Researcher: The target is a Nudix hydrolase domain-containing protein from the Bacteroidota/Chlorobiota group.

Target sequence: MLSNDSIQHGYPRQTIHAAGGVVTYGQGSKQRLLIMFRRGVWDLPKGKVDPGETWAEAAIREVVEETGIAPPVICESIGLTQHQYHLDGQAIDKTTHWYWMEASLEELGQPQTEEGITELQWVSLREAHSLVGFDNLRLVLDAFGQKKWGDELITP

Starting nanobody: QVQLQESGGGLVQPGGSLRLSCAASGLTISDYDLSWYRQAPGKERELVATTGEGLPPPQYADSVKGRFTISRDNAKNTVSLQMNSLKPEDTAVYYCNLWNSYDDSAPEYWGQGTQVTVSS

Modelled complex:
């Protein structure tokens, strides 16, 4: 969607789609979530959608690429988050499509170190909520924990 | 052309202080997340401090918490690392790093490094 902002700068605002998720193992109080330590910040796996992929396909691929675990299975769509940022003067609107996925094993994984991912952890939802470094990820974890499934913008 | 220029390194006695600076040209640091890394001889490069717009407050390695402070000055297009109560184990080459937490396919930039030596 074009805005007055993008016209004013002489460039259309770029739209980027990404996908990723909350990857779980186990049930109930023993359920654990996979988080990754990327460049000093705890994060959830996610990345850009490639041409020809569905959102769900991209979410699975990015989890495998970034963490090295076996492909997880999609359970539900959690929703989406949106961010606006600038990169070298270019306005970018990023929409990230978030999924709950189940892993087949509580694997140690192989973090994608060449992309700055240096540690993987399986933690409780409460631990994940306190550890992740970005406010938007806390919104995703809240929606997951409250079982708010959907394809809409995640709100508090 | 993007360039990162570190300065402020040098020789200092234990307990002393140094302030490292990283000046960026060819890009706007407010578009980026900012980090300092260090590498001691024979060791892997390690994260020291990081800060960004989506990451308040700044994050620090446990070994430097309470002693080091990362800061940015968007108007001067610089990032700094104030290092207090320096110890011999802080001896390393220090690198500034710019990355983007919102877009992990965006370019990442590294400075050439500045030597910090803590010795009596």
């Amino acid at each position: 969607m074009l805005s007055n902002d993008s016209i004013q700068h002489g460039y259309p605002r770029q739209t980027i789609h990404a996908a990723g998720g909350v990857v779980t193992y186990g049930q109930g109080s023993k359920q654990r979530l996979l988080i990754m330590f990327r460049r000093g910040v705890w994060d959830l796996p996610k990345g850009k959608v490639d041409p020809g992929e569905t959102w769900a396909e991209a979410a699975i691929r990015e989890v495998v690429e970034e963490t090295g675990i076996a492909p997880p299975v999609i359970c539900e769509s959690i929703g989406l988050t949106q961010h606006q940022y600038h990169l070298d003067g270019q306005a970018i609107d990023k929409t990230t499509h978030w999924y709950w996925m189940e892993a087949s094993l509580e694997e140690l994984g192989q973090p994608q170190t060449e992309e700055g991912i240096t540690e993987l952890q399986w933690v409780s939802l409460r631990e994940a909520h306190s550890l992740v470094g970005f406010d938007n990820l806390r919104l995703v974890l809240d929606a997951f924990g409250q079982k708010k499934w959907g394809d809409e913008l995640i709100t508090p | 052309q993007v360039q990162l220029q570190e300065s402020g390194g040098g020789l200092v006695q234990p307990g002393g202080s140094l302030r490292l600076s990283c000046a960026a040209s060819g890009l706007t640091i407010s578009d980026y997340d900012l980090s300092w890394y260090r590498q001691a001889p024979g060791k892997e490069r390690e994260l020291v401090a990081t800060t960004g717009e989506g990451l308040p407050p700044p994050q620090y390695a446990d070994s430097v918490k309470g002693r080091f402070t990362i800061s940015r000055d968007n108007a001067k297009n610089t990032v700094s690392l104030q290092m207090n109560s320096l110890k011999p184990e802080d001896t390393a080459v220090y690198y500034c790093n710019l990355w983007n937490s919102y877009d992990d396919s965006a370019p990442e930039y590294w400075g050439q490094g500045t030597q910090v030596t803590v010795s009596s």

Modeller: All structures and binding effects here are computed, not measured in a laboratory.

Researcher: Numbering each chain sequentially, should the binder change L55M, in CDR2, go into affinity maturation?

Modeller: The starting design has no reliable pose, so L55's contacts are unknown. Yes, the change is predicted to boost binding, and this variant becomes the parent. M55 rests against the target's V41 and F134, where its flexible, nonpolar side chain probably fits well.

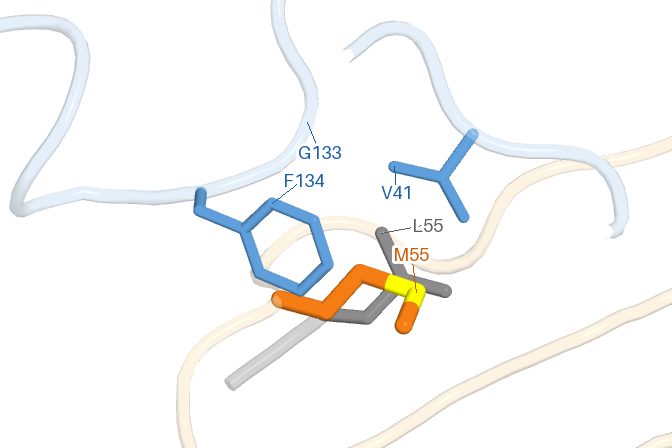
L55M beside target V41, G133 and F134, with the old side chain gray, the new one orange and target residues blue. The close-ups each come from a single predicted structure, whose polar contacts are dashed; only those that persist from model to model count as bonds in the text.

Researcher: Is the binder improved by W99E with E108I, both in CDR3?

Modeller: W99 lies against the target's R39, and E108 forms a salt bridge with it. It appears not: predicted binding worsens sharply. No dependable pose remains, perhaps because the arginine loses both partners.

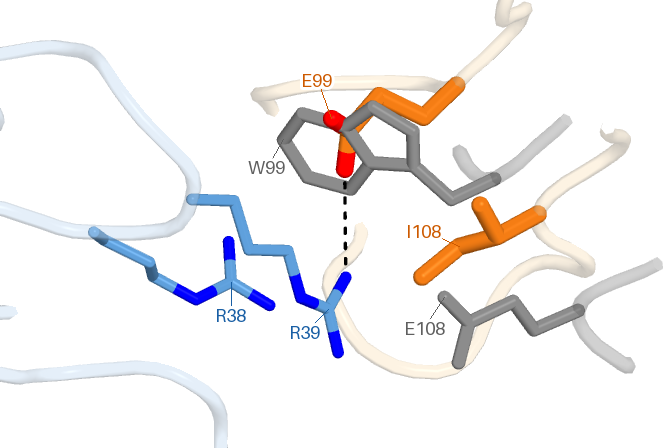
W99E and E108I with target R38 and R39.

Researcher: Could D33M, in CDR1, plus E108D weaken the interaction?

Modeller: D33 has no steady contact, while E108 pairs with R39. Unlikely; the prediction is stronger binding, and both changes enter the parent. M33 meets the target's F134, and D108 keeps the salt bridge. Binder M55 adds target G133, though binder D31 leaves target H86. Extra nonpolar contact may help, but neither change is tested alone.

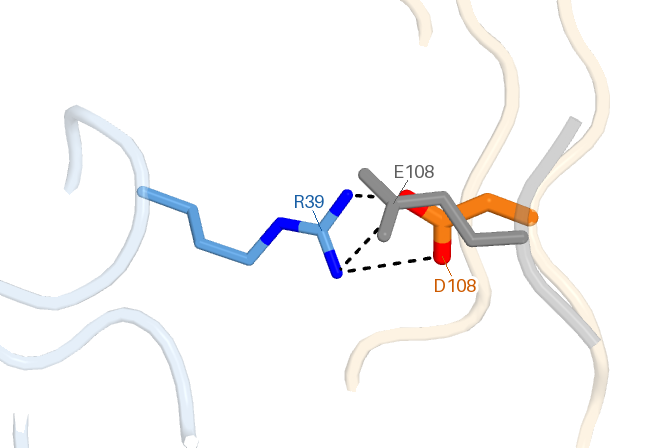
E108D with target R39.

Researcher: Imagine the parent with Y32P and S101E. How would its affinity compare?

Modeller: Y32 grazes the target's H86, and S101 sits against F134. Predicted affinity is lower. P32 makes no steady contact, although binder I29 reaches target L87 and binder S30 hydrogen-bonds to H86. E101 retains F134 and pairs with target K46, but approaches target D43. That repulsion or proline's backbone constraint could be responsible.

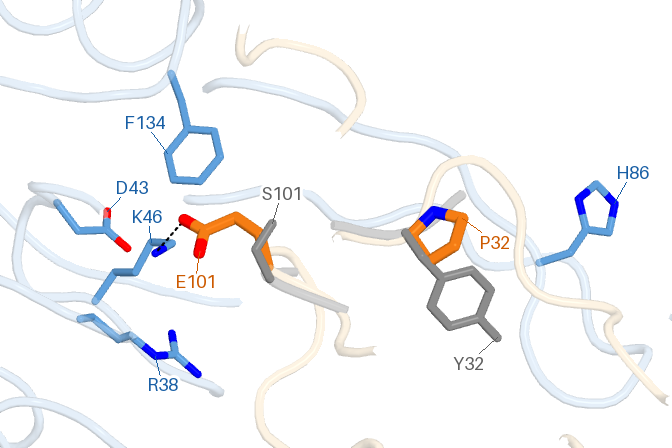
S101E and Y32P with target R38, D43, K46, H86 and F134.

Researcher: With W99D alone, would the complex be more or less stable?

Modeller: W99 leans on R39. The modelled complex is much less stable, with no trustworthy pose. An acid might seem a natural partner for arginine, but this position apparently needs the ring's broad surface.

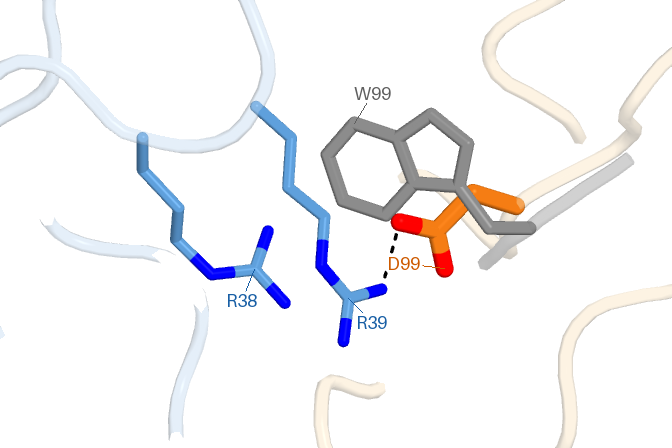
W99D with target R38 and R39.

Researcher: How would you classify the effect of W99S on binding?

Modeller: It replaces the same ring against R39. Predicted binding is greatly decreased. Serine hardly reaches R39, M33 loses F134, and M55 loses G133. Binder D104 pairs with target R38 but nears the like-charged E66. Since serine is neutral, lost bulk looks like the common problem at 99.

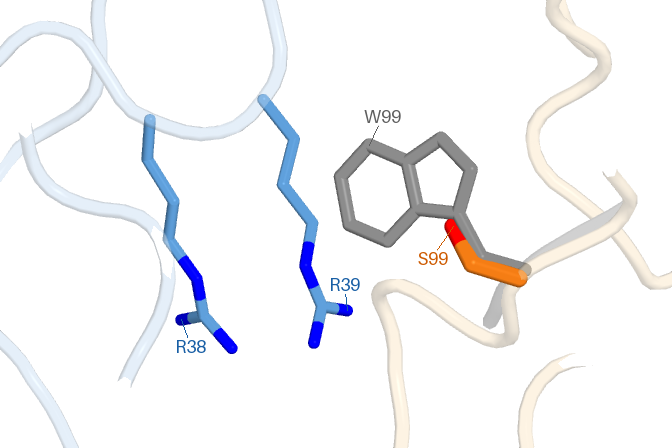
W99S with target R38 and R39.

Researcher: Should D108W go into affinity maturation?

Modeller: D108 supplies the salt bridge to R39. No, the change is predicted to undermine binding severely. The binder has no settled pose, suggesting that a bulky ring cannot replace the negative charge here.

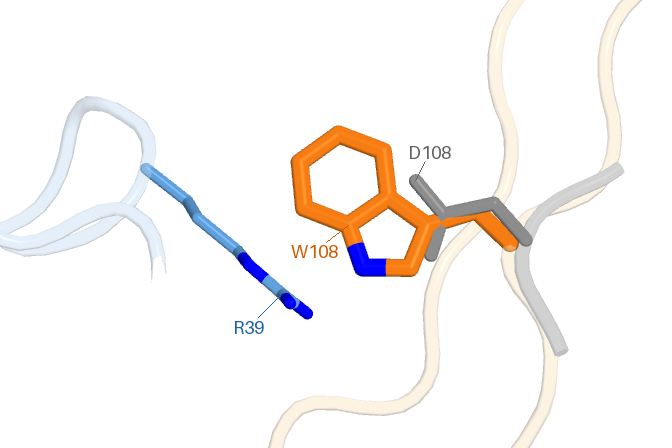
D108W with target R39.

Researcher: Is the binder improved by M55L with N100P?

Modeller: M55 touches V41, G133 and F134, while N100, in CDR3, rests on the target's Y85. It appears not; computed binding worsens. L55 loses F134, and P100 gives up Y85, only brushing L87. D104 moves from near target E115 toward R38 and E66. Either lost aromatic contact could matter, and the first fits methionine's earlier advantage.

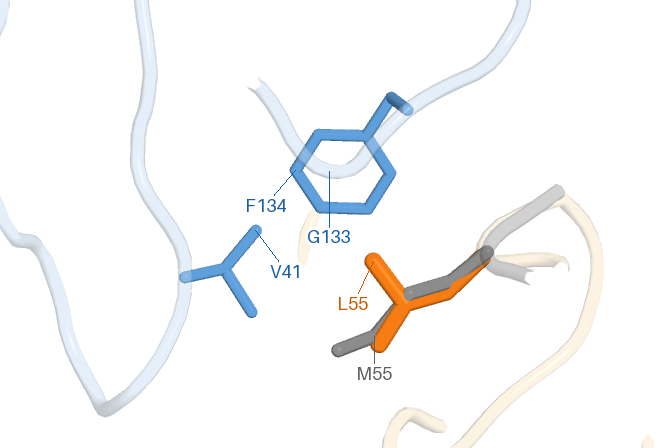
M55L with target V41, G133 and F134.

Researcher: Could T50S, in CDR2, plus W99Y weaken the interaction?

Modeller: T50 skims the target's R39, G40 and V41, and W99 lies on R39. Unlikely; predicted binding stays similar, and the parent is retained. S50 skims only R39. Y99 keeps R39 and hydrogen-bonds to R38, while D31 bonds to H86's backbone. However, M33 trades F134 for R39, M55 loses G133, and D104 nears E66. Gains and losses may cancel.

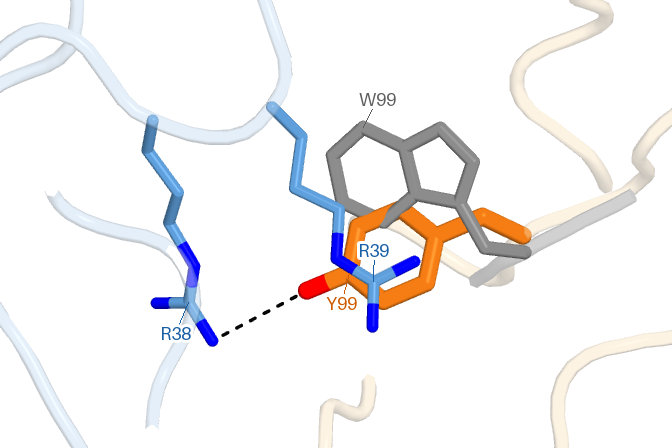
W99Y with target R38 and R39.

Researcher: Imagine the parent with S101A and D108T. How would affinity compare?

Modeller: S101 contacts F134, and D108 pairs with R39. The expected affinity is lower. A101 keeps F134 and adds a backbone hydrogen bond to R38, W99 gains V41, and D104 again approaches E66. T108 scarcely meets R39, so the missing salt bridge is a plausible cause, though it is not isolated.

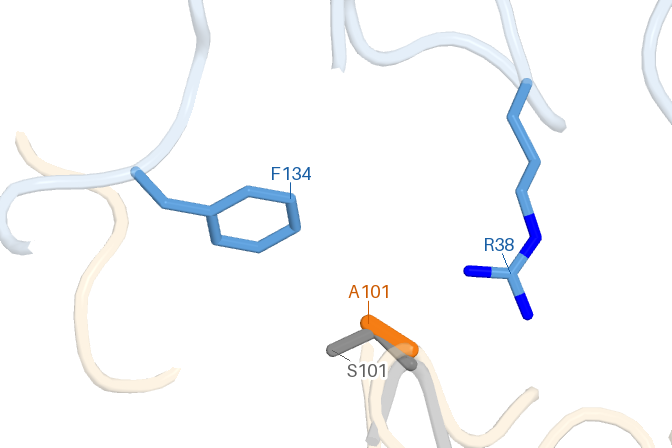
S101A with target R38 and F134.

Researcher: With W99Y and N100H, would the complex be more or less stable?

Modeller: W99 rests on R39 and N100 on Y85. It is predicted to be more stable, so the parent takes both changes. Y99 preserves the R39 contact, while H100 keeps Y85 and hydrogen-bonds to H86's backbone. Binder D103 gains L87, and M55 loses G133. Histidine's compact, polar ring may suit this target strand, but the pair shares the credit.

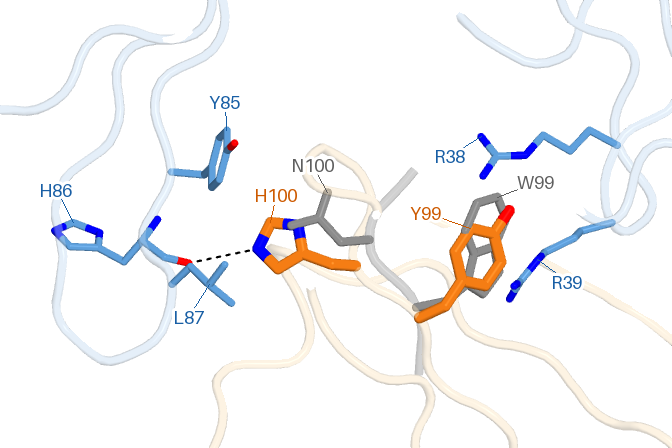
N100H and W99Y with target R38, R39, Y85, H86 and L87.

Researcher: How would you classify S105Q, in CDR3?

Modeller: S105 lightly touches the target's K48 and L87. Predicted binding is decreased. Q105 settles against K48, but D104 comes close to E66. The longer side chain may nudge the loop toward that repulsion.

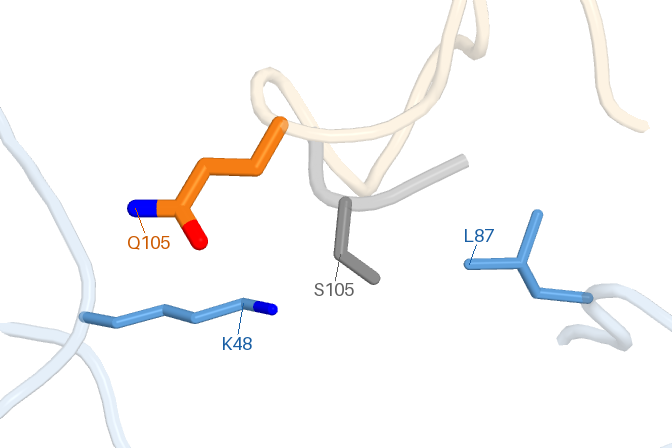
S105Q with target K48 and L87.

Researcher: Should H100Y go into affinity maturation?

Modeller: H100 lies against Y85 and bonds to H86's backbone. No, predicted binding falls steeply. Y100 keeps both interactions and adds packing with H86 and L87, while T50 gains G40. Yet D103 loses L87 and D104 nears E66. The larger ring may displace its neighbours, although the contacts hardly explain so large a drop.

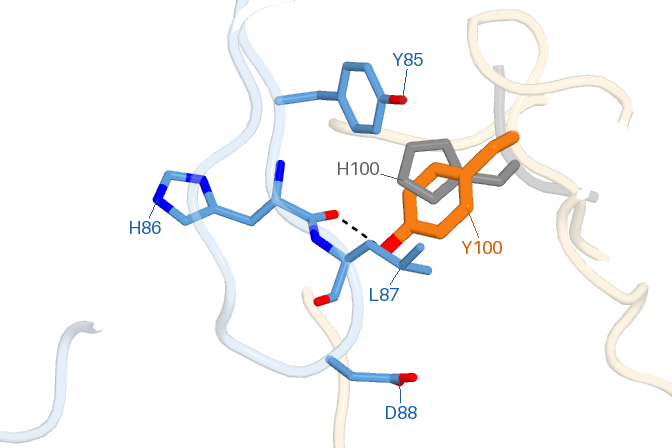
H100Y with target Y85, H86, L87 and D88.

Researcher: Is the binder improved by D31R with Y102L?

Modeller: D31, in CDR1, touches Y85. Y102, in CDR3, lies against the target's H83 and Y85, and its backbone hydrogen-bonds to K94. It appears not; modelled binding is far worse. No reliable pose emerges. Both changes could disturb packing around Y85, and their effects cannot be separated.

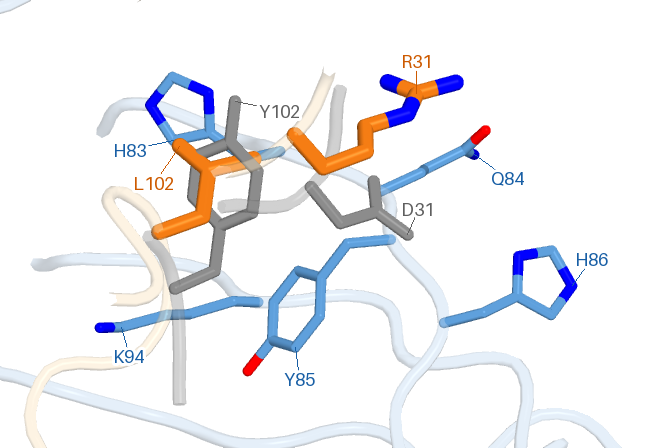
Y102L and D31R with target H83, Q84, Y85, H86 and K94.

Researcher: Could P57N, in CDR2, weaken the interaction?

Modeller: P57 has no steady target contact. Unlikely; it is predicted to strengthen binding greatly, and the change is kept. N57 has no steady contact either, so direct contacts do not explain the gain. Removing a proline may let the neighbouring residues sit better.

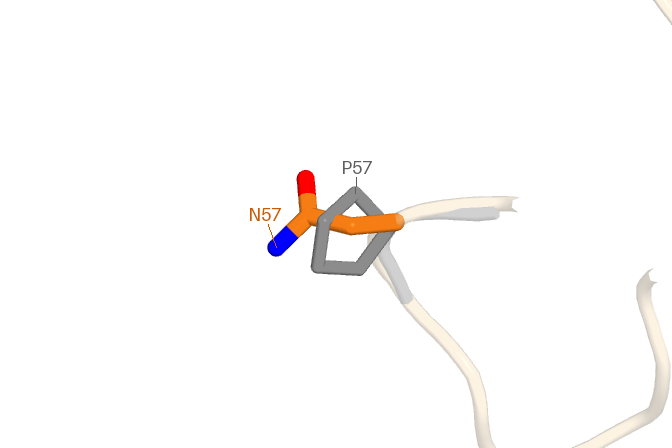
P57N, with no target residue close enough to be drawn.

Researcher: Which design is best overall?

Modeller: That last variant, carrying D33M, L55M, P57N, W99Y, N100H and E108D. It has a confident modelled interface and far better predicted binding than the start.

Final sequence: QVQLQESGGGLVQPGGSLRLSCAASGLTISDYMLSWYRQAPGKERELVATTGEGMPNPQYADSVKGRFTISRDNAKNTVSLQMNSLKPEDTAVYYCNLYHSYDDSAPDYWGQGTQVTVSS

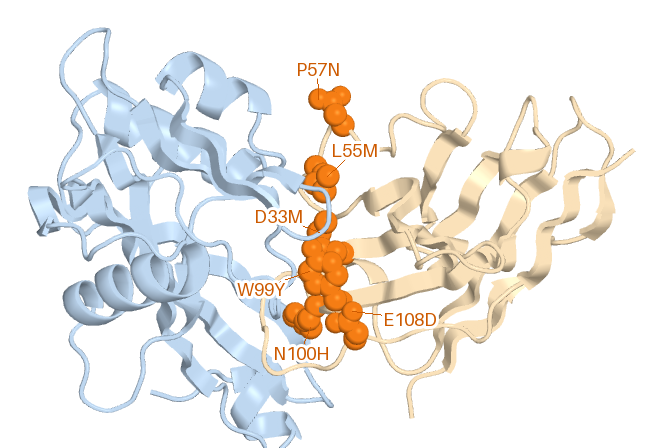
The whole final complex, with the target pale blue, the binder pale orange and side chains that differ from the start as orange spheres.

Researcher: What does this target want from a binder?

Modeller: At the target's R39, the predictions favor an aromatic ring at binder position 99 and an acid at 108. Around target V41 and F134, they favor methionine at 55, accompanied by methionine at 33. Nearby, binder G54 makes a backbone hydrogen bond with target D135 and binder P56 lies against it, while asparagine beats proline at 57.

The target's Y85 is surrounded by binder D31, H100, Y102 and D103. The best design uses histidine at 100 to bond to H86's backbone, an aromatic ring at 102, and an acid at 103 to pair with K48. D103 and binder A106 also cover L87.

The predictions argue against small or acidic residues at 99, losing the charge at 108, tyrosine at 100 and glutamine at 105. Binder D104 approaches target E66 in several variants that bring no gain, so that repulsion may be worth avoiding, although its proximity to E115 is tolerated in the best design.